Tuning a nanobody against a Spirochaetota DUF4178 protein

The nanobody covers a surface made mostly of beta strands on a DUF4178 domain-containing protein from Spirochaetota, where many acidic side chains lie among aromatic and aliphatic ones. All structures and binding outcomes here are computational estimates, and none has been measured.

Target: MGFLKRLFGVPEKKKTDVIKRTPMNIKVGDIVIYYEIDYEVLAVIDWVDDGFMWKEYKFQQTPKETCWLSAEVDDGSIGLVFYTLVKDFPYQNNFPKELTYNGKKYFLEEKGTASGSLTSRAGIQSYKCAYQDYISEDETSYLSIEDYGGELEISTGISIRESELNILPGE

Starting nanobody: QVQLQESGGGLVEAGGSLRLSCLGSGLFSRLRAVGWFRQAPGKEREFVASISRSGGTTNYADSVKGRFTISRDNAKNTVYLQMSSLKPEDTAVYYCAGKFQRRPPVWGQGTQVTVSS

Predicted structure:
Amino acid sequence: MGFLKRLFGVPEKKKTDVIKRTPMNIKVGDIVIYYEIDYEVLAVIDWVDDGFMWKEYKFQQTPKETCWLSAEVDDGSIGLVFYTLVKDFPYQNNFPKELTYNGKKYFLEEKGTASGSLTSRAGIQSYKCAYQDYISEDETSYLSIEDYGGELEISTGISIRESELNILPGE
Amino acid sequence: QVQLQESGGGLVEAGGSLRLSCLGSGLFSRLRAVGWFRQAPGKEREFVASISRSGGTTNYADSVKGRFTISRDNAKNTVYLQMSSLKPEDTAVYYCAGKFQRRPPVWGQGTQVTVSS
Repeated sequence: MGFLKRLFGVPEKKKTDVIKRTPMNIKVGDIVIYYEIDYEVLAVIDWVDDGFMWKEYKFQQTPKETCWLSAEVDDGSIGLVFYTLVKDFPYQNNFPKELTYNGKKYFLEEKGTASGSLTSRAGIQSYKCAYQDYISEDETSYLSIEDYGGELEISTGISIRESELNILPGE
Repeated sequence: QVQLQESGGGLVEAGGSLRLSCLGSGLFSRLRAVGWFRQAPGKEREFVASISRSGGTTNYADSVKGRFTISRDNAKNTVYLQMSSLKPEDTAVYYCAGKFQRRPPVWGQGTQVTVSS
């Protein structure tokens, strides 16, 4: 088939790469289904530090609301945490090592900075945040405070399984 | 937060043994993985061994398989690297690193291992 198209002067179109989707290769424009909610993937962040790499995805649900999925290879499988944004956070600054939110006590687990690149419809750009991450006392929930150049984003997260996601490639 | 401190480095003759320790503070038992890395002068840091939170999964670089053993004692907030059959090419600064979910690893300060021929 490709040979005949070249003989008649029609350029052979490159075969579109059909790569099986996993949580490690989700693309902008893909649809991720989680518990019957369809999320459009708006952005992919590739984080890198000292040769370690992990991914985050910005999701938009219907009705319009954004969430984040973090994905990382973990001991031969894919570790996933699903984050939802916190809108009425009671702390403004000087975040303590122990804090309470929605009746759960959280302990500071780690803080630092991370660097990577963000891919969206607008293109690719360098991306950096400062973070403070907490774990709940019962270890069932994460709480993350991220600073993107003076803009704070607070989220809570739970670990999920790859089998809970259905990933539909976009067009 | 976690801070990591290596100990047990030193000078040893080829064929000898050393045991490195990585002592952690704070939420050490929550580190999803703890590993050893090494860096010789003028070379890039390279992976040596890692161990999962429960100790049930271990990984080794090919160059150390069969000679090095990693183990973890969460009650003592410590990870060990037992090194045997040491060779001059094992000479390096050995670093302990620990990883939580999603974020860059936490690094120790390093301990020097020198293997003389």

Numbering is sequential along each chain, not by an antibody scheme. Each round modifies the incumbent, the best design so far, and changes carry forward only if they beat it.

Round one puts isoleucine in place of Thr57 in CDR2 and valine in place of Phe100 in CDR3, and ranks worse. Isoleucine still touches target Asp75 but loses threonine's hydrogen bond to it. Valine gives up the ring's contacts with target Glu109 and Glu110 and only grazes Glu72. Either loss could be responsible.

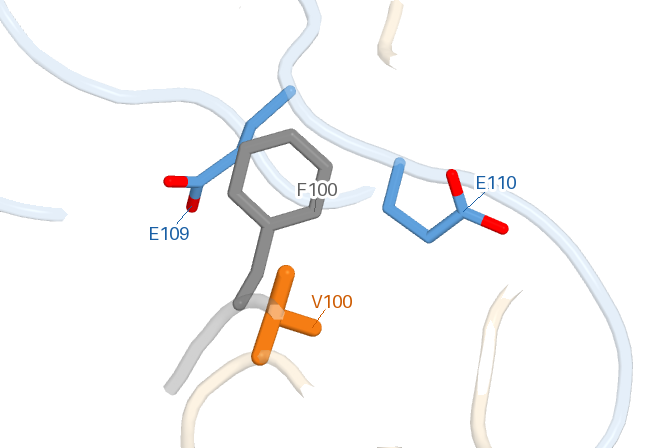
Valine in place of Phe100 near target Glu109 and Glu110, with the old side chain gray, the new one orange and target residues blue. Here and below, any dashes link polar atoms that lie close in one sampled model; the text goes by what most predictions agree on, which may be fewer bonds.

With arginine in place of Gln101 in CDR3, the design ranks far worse. Glutamine rests against target Val81, whereas the variant cannot be placed reliably. A long, charged side chain may fit this spot poorly despite the acidic surroundings.

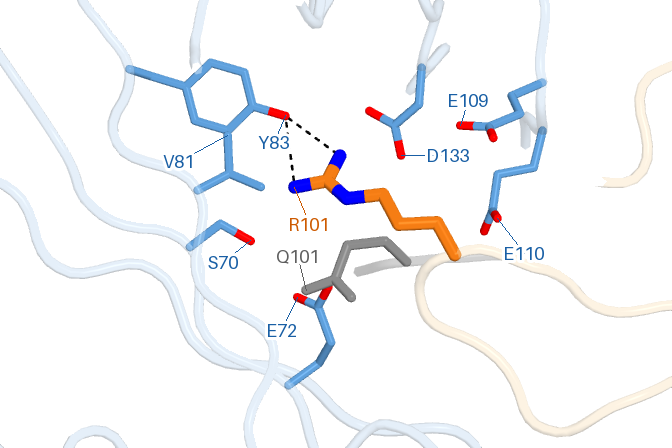
Arginine in place of Gln101, with target Ser70, Glu72 and Val81.

Tyrosine in place of Arg102 in CDR3 underperforms in silico. The backbone keeps its hydrogen bonds to target Trp54 and Glu72, and the ring finds new contacts along Gly79 to Val81. These apparently cannot replace arginine's salt bridges to target Glu56 and Glu146.

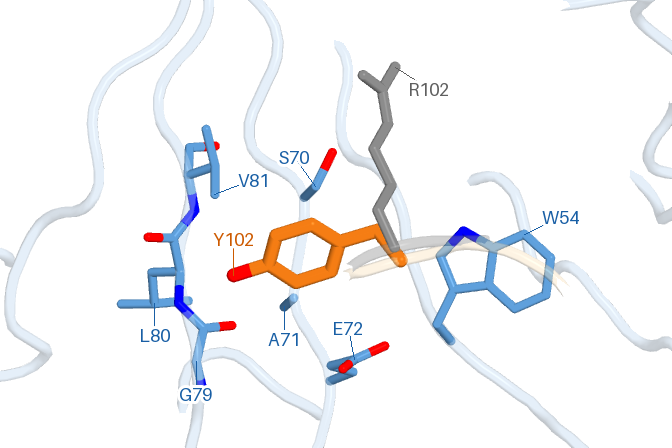
Tyrosine in place of Arg102, with target Trp54, Glu72 and Val81.

Next comes tryptophan in place of Arg30 in CDR1, and the modelled interface deteriorates sharply. Arginine pairs with target Glu109 and Glu139 and leans on Ile135. A neutral ring cannot make those salt bridges, although the variant's own contacts are uncertain.

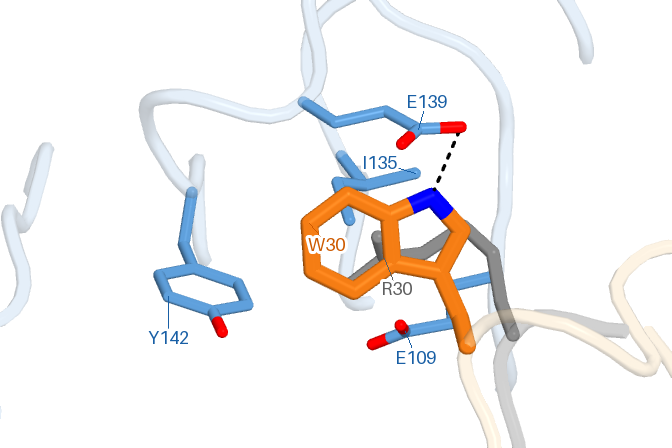
Tryptophan in place of Arg30, with target Glu109, Ile135 and Glu139.

Lysine in place of both Arg30 and Thr57 ranks far worse. No dependable binding geometry emerges to show what becomes of the links to target Glu109, Glu139 and Asp75. Position 30 keeps its charge, but neither lysine can be blamed separately.

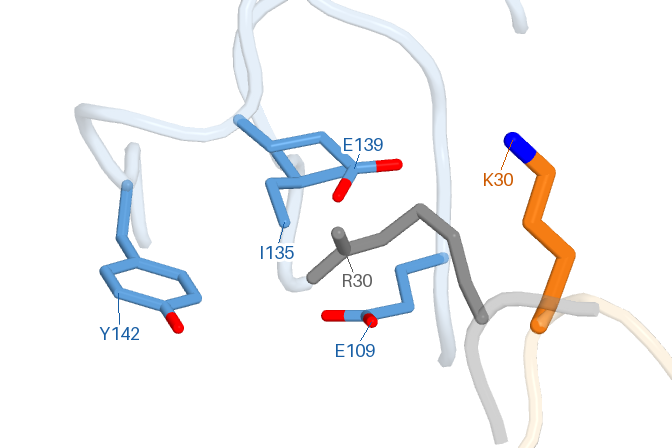
Lysine in place of Arg30, with target Glu109 and Glu139.

Glycine in place of Asn59 in CDR2, with alanine in place of Pro104 in CDR3, makes binding less likely, by the model. Asn59 has no consistent partner, while the proline nestles against target Asp49, Trp54 and Tyr131. Both changes could loosen the backbone, but the variant's placement is too uncertain to tell.

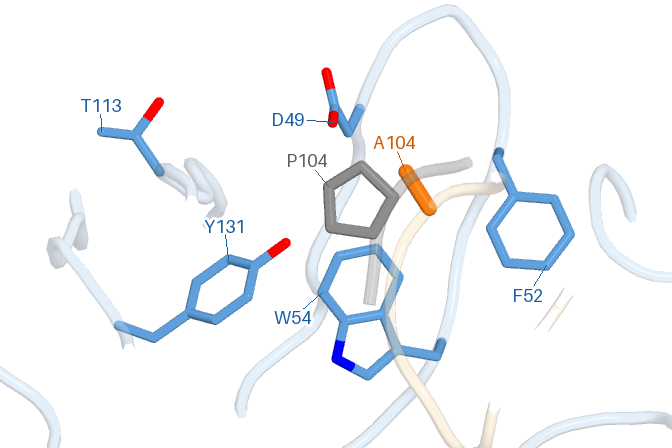
Alanine in place of Pro104, with target Asp49, Trp54 and Tyr131.

Round seven combines tyrosine in place of Phe100 with isoleucine in place of Arg103, both in CDR3, and underperforms badly in silico. Arginine forms salt bridges with target Asp133 and Glu146 and a hydrogen bond with Ser144, none of which isoleucine's side chain can supply. The new arrangement is unresolved, and the tyrosine may also contribute.

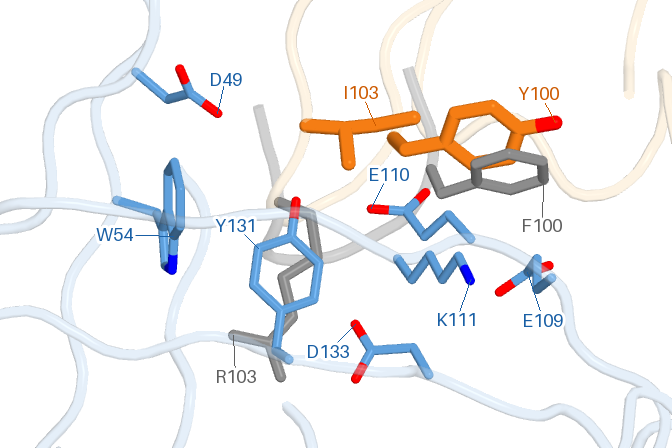
Isoleucine in place of Arg103 and tyrosine in place of Phe100, with target Glu109, Glu110 and Asp133.

With phenylalanine in place of Gln101, the modelled interface improves. Where glutamine touches only target Val81, the ring also lies across Ser70, Ala71, Glu72, Gly79 and Leu80. Filling this partly hydrophobic patch plausibly outweighs a lost hydrogen bond between binder Trp107 and target Asp50. The Phe101 design becomes the incumbent.

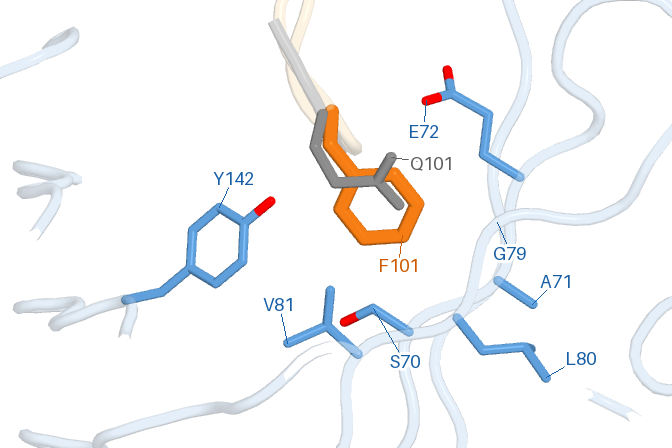
Phenylalanine in place of Gln101, with target Ser70 to Glu72 and Gly79 to Val81.

Histidine in place of Arg103 ranks far worse. It still touches target Tyr131 and hydrogen bonds to Asp133, but the salt bridges to Asp133 and Glu146 disappear, along with the bond to Ser144. Histidine is shorter and mostly neutral, which suggests that this site needs reach and charge.

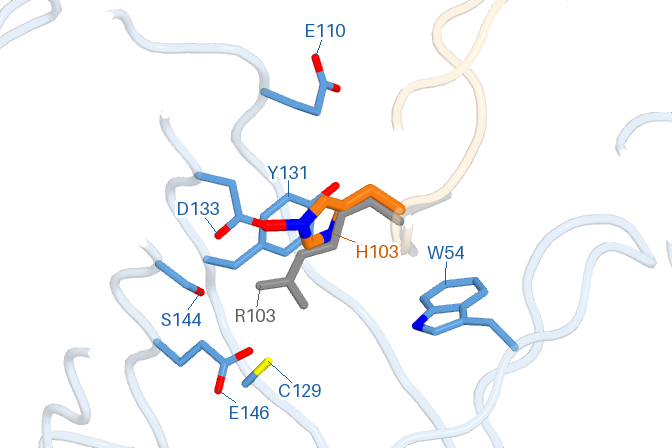
Histidine in place of Arg103, with target Tyr131, Asp133 and Glu146.

Asparagine in place of Arg30 leaves the nanobody much less likely to bind, by the model. The prediction settles on no clear orientation. A short, neutral amide is presumably a poor substitute for arginine between target Glu109 and Glu139.

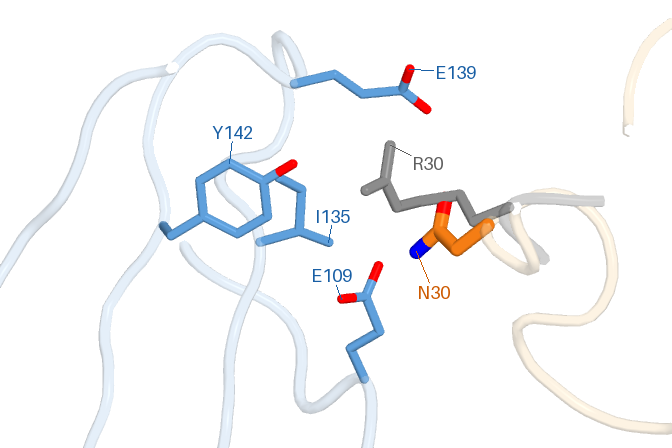
Asparagine in place of Arg30, laid onto the earlier design's pose, with target Glu109 and Glu139.

Round eleven puts valine in place of Lys99 in CDR3, and the modelled interface deteriorates greatly. The salt bridge to target Glu72 gives way to a hydrophobic contact with Phe52, apparently a poor trade. Binder Arg102 also stops resting against target Trp54.

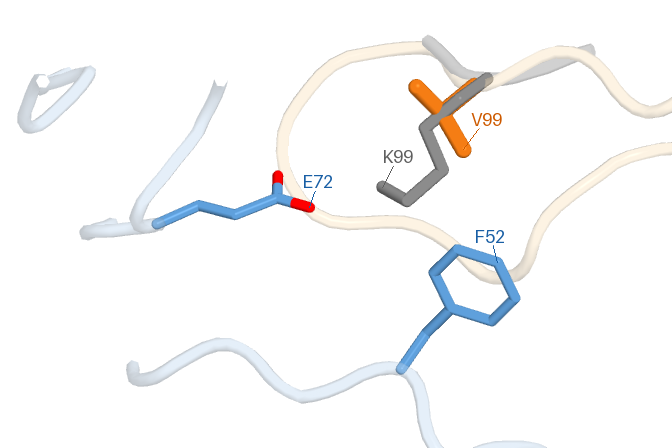
Valine in place of Lys99, with target Phe52 and Glu72.

Phenylalanine in place of Leu27 in CDR1, together with serine in place of Gly56 in CDR2, outperforms the incumbent in silico. Leucine meets only target Glu109, while the larger ring also reaches the hydrophobic Phe107 and Ile135. Position 56 has no lasting contact either way, so the ring is the likelier cause, though this round cannot separate them. Both changes carry forward.

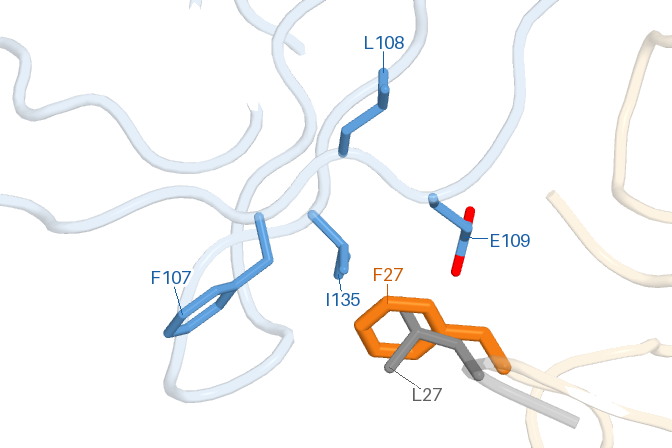
Phenylalanine in place of Leu27, with target Phe107, Glu109 and Ile135.

Serine in place of Lys99 ranks worse. In this incumbent, lysine lies along target Phe52 and Trp54 and pairs its charge with Glu72. Serine holds none of these contacts, probably because it is short and uncharged.

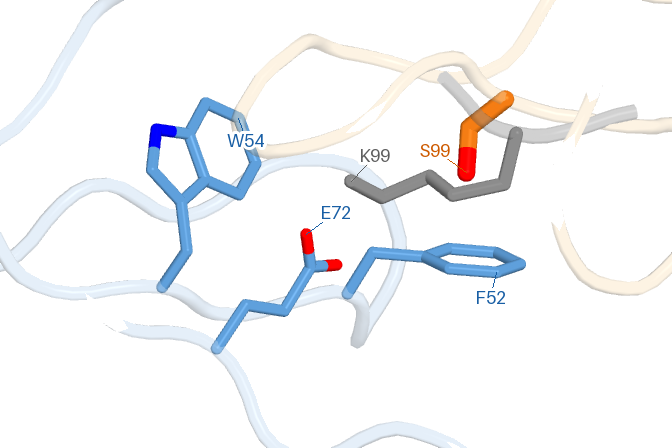
Serine in place of Lys99, with target Phe52, Trp54 and Glu72.

Lysine in place of Arg30, combined with glycine in place of Phe101, underperforms by a wide margin in silico. Glycine removes the ring that covers the patch around target Val81, and lysine offers Glu109 and Glu139 fewer hydrogen bond donors than arginine. Without a trustworthy structure, the share of each change stays unclear.

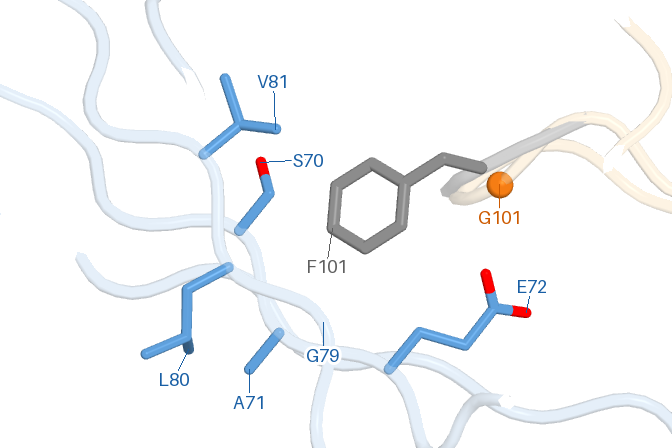
Glycine in place of Phe101, laid onto the earlier design's pose, with target Ala71, Leu80 and Val81.

With methionine in place of Arg102, the modelled interface deteriorates. The backbone hydrogen bonds survive, as with tyrosine, but the salt bridges to target Glu56, Asp133 and Glu146 are gone. Methionine lies against target Ser70 and Ala71, which binder Phe101 no longer touches, so it may also crowd its neighbour.

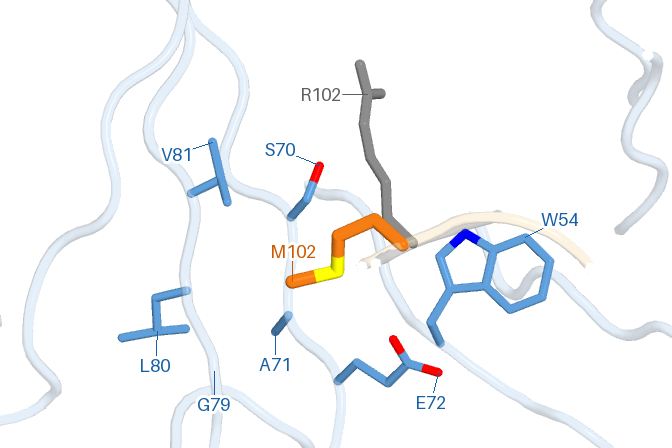
Methionine in place of Arg102, with target Trp54, Ser70 and Ala71.

Leucine in place of Arg30 ranks far worse. It preserves the contact with target Ile135 but loses the salt bridges to Glu109 and Glu139, and binder Arg32 loses its bridge to target Glu72. Hydrophobic contact alone seems insufficient here.

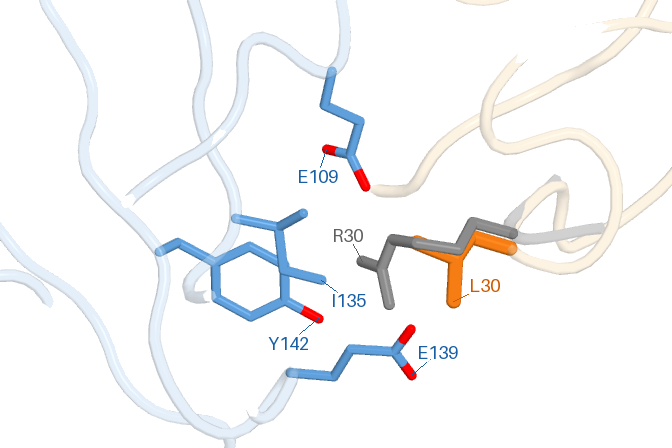
Leucine in place of Arg30, with target Glu109, Ile135 and Glu139.

Isoleucine in place of Lys99 makes binding far less likely, by the model. It touches target Leu7 and Phe52 but cannot pair with Glu72. Valine, serine and isoleucine all lack that salt bridge, and the larger penalties for valine and isoleucine may reflect awkward branching close to the backbone.

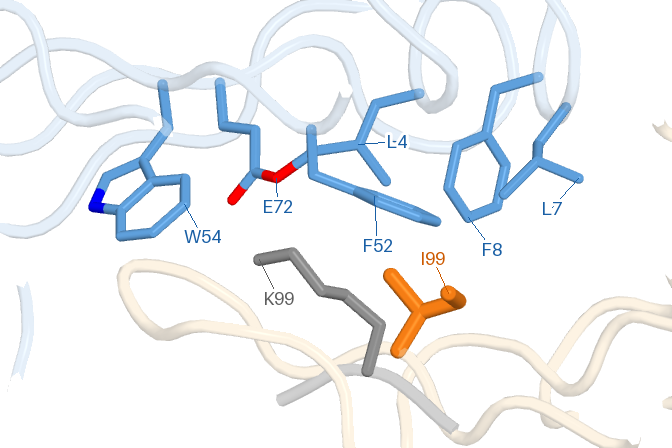
Isoleucine in place of Lys99, with target Leu7, Phe52 and Glu72.

Glycine in place of Ser56 restores the starting residue and ranks about the same. Neither residue consistently touches the target. This points to Phe27 as the source of the earlier joint gain, and the incumbent stays, with its serine.

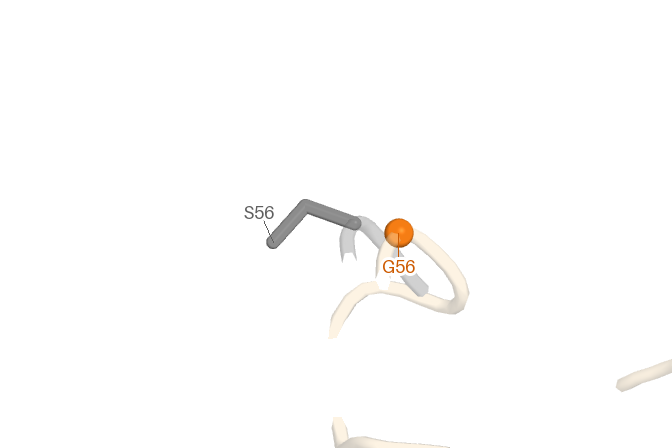
Glycine in place of Ser56, with no target residue close enough to draw.

The best design overall has phenylalanine in place of both Leu27 and Gln101, and serine in place of Gly56. It ranks far better than the start, with moderate confidence in its predicted interface.

Final nanobody: QVQLQESGGGLVEAGGSLRLSCLGSGFFSRLRAVGWFRQAPGKEREFVASISRSGSTTNYADSVKGRFTISRDNAKNTVYLQMSSLKPEDTAVYYCAGKFFRRPPVWGQGTQVTVSS

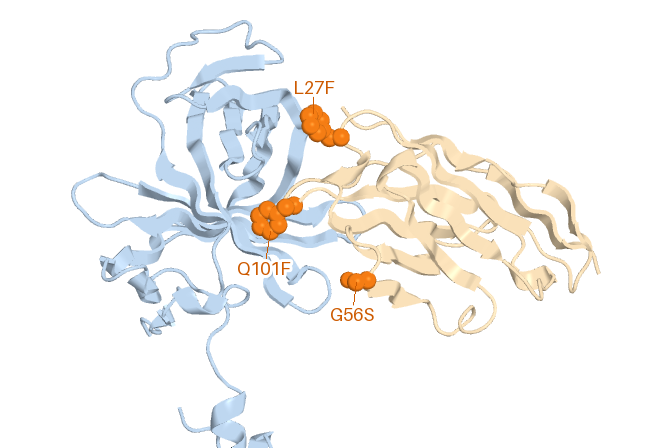
The final complex, with the target pale blue, the binder pale orange and side chains that differ from the start as orange spheres.

Against this target, the predictions favor long, positive side chains that meet particular acids: binder Arg30 with target Glu109 and Glu139, Lys99 with Glu72, Arg102 with Glu56, and both Arg102 and Arg103 with Asp133 and Glu146. They also favor aromatic rings at binder positions 27 and 101, covering the target patches around Phe107 and Val81 respectively. Binder position 56 accepts glycine or serine. Keeping binder Thr57, Asn59, Phe100 and Pro104 is prudent, though the evidence comes only from paired changes. The predictions argue against trading the salt bridges for neutral side chains, even ones that find new contacts, and against putting arginine at position 101 simply because the target is acidic.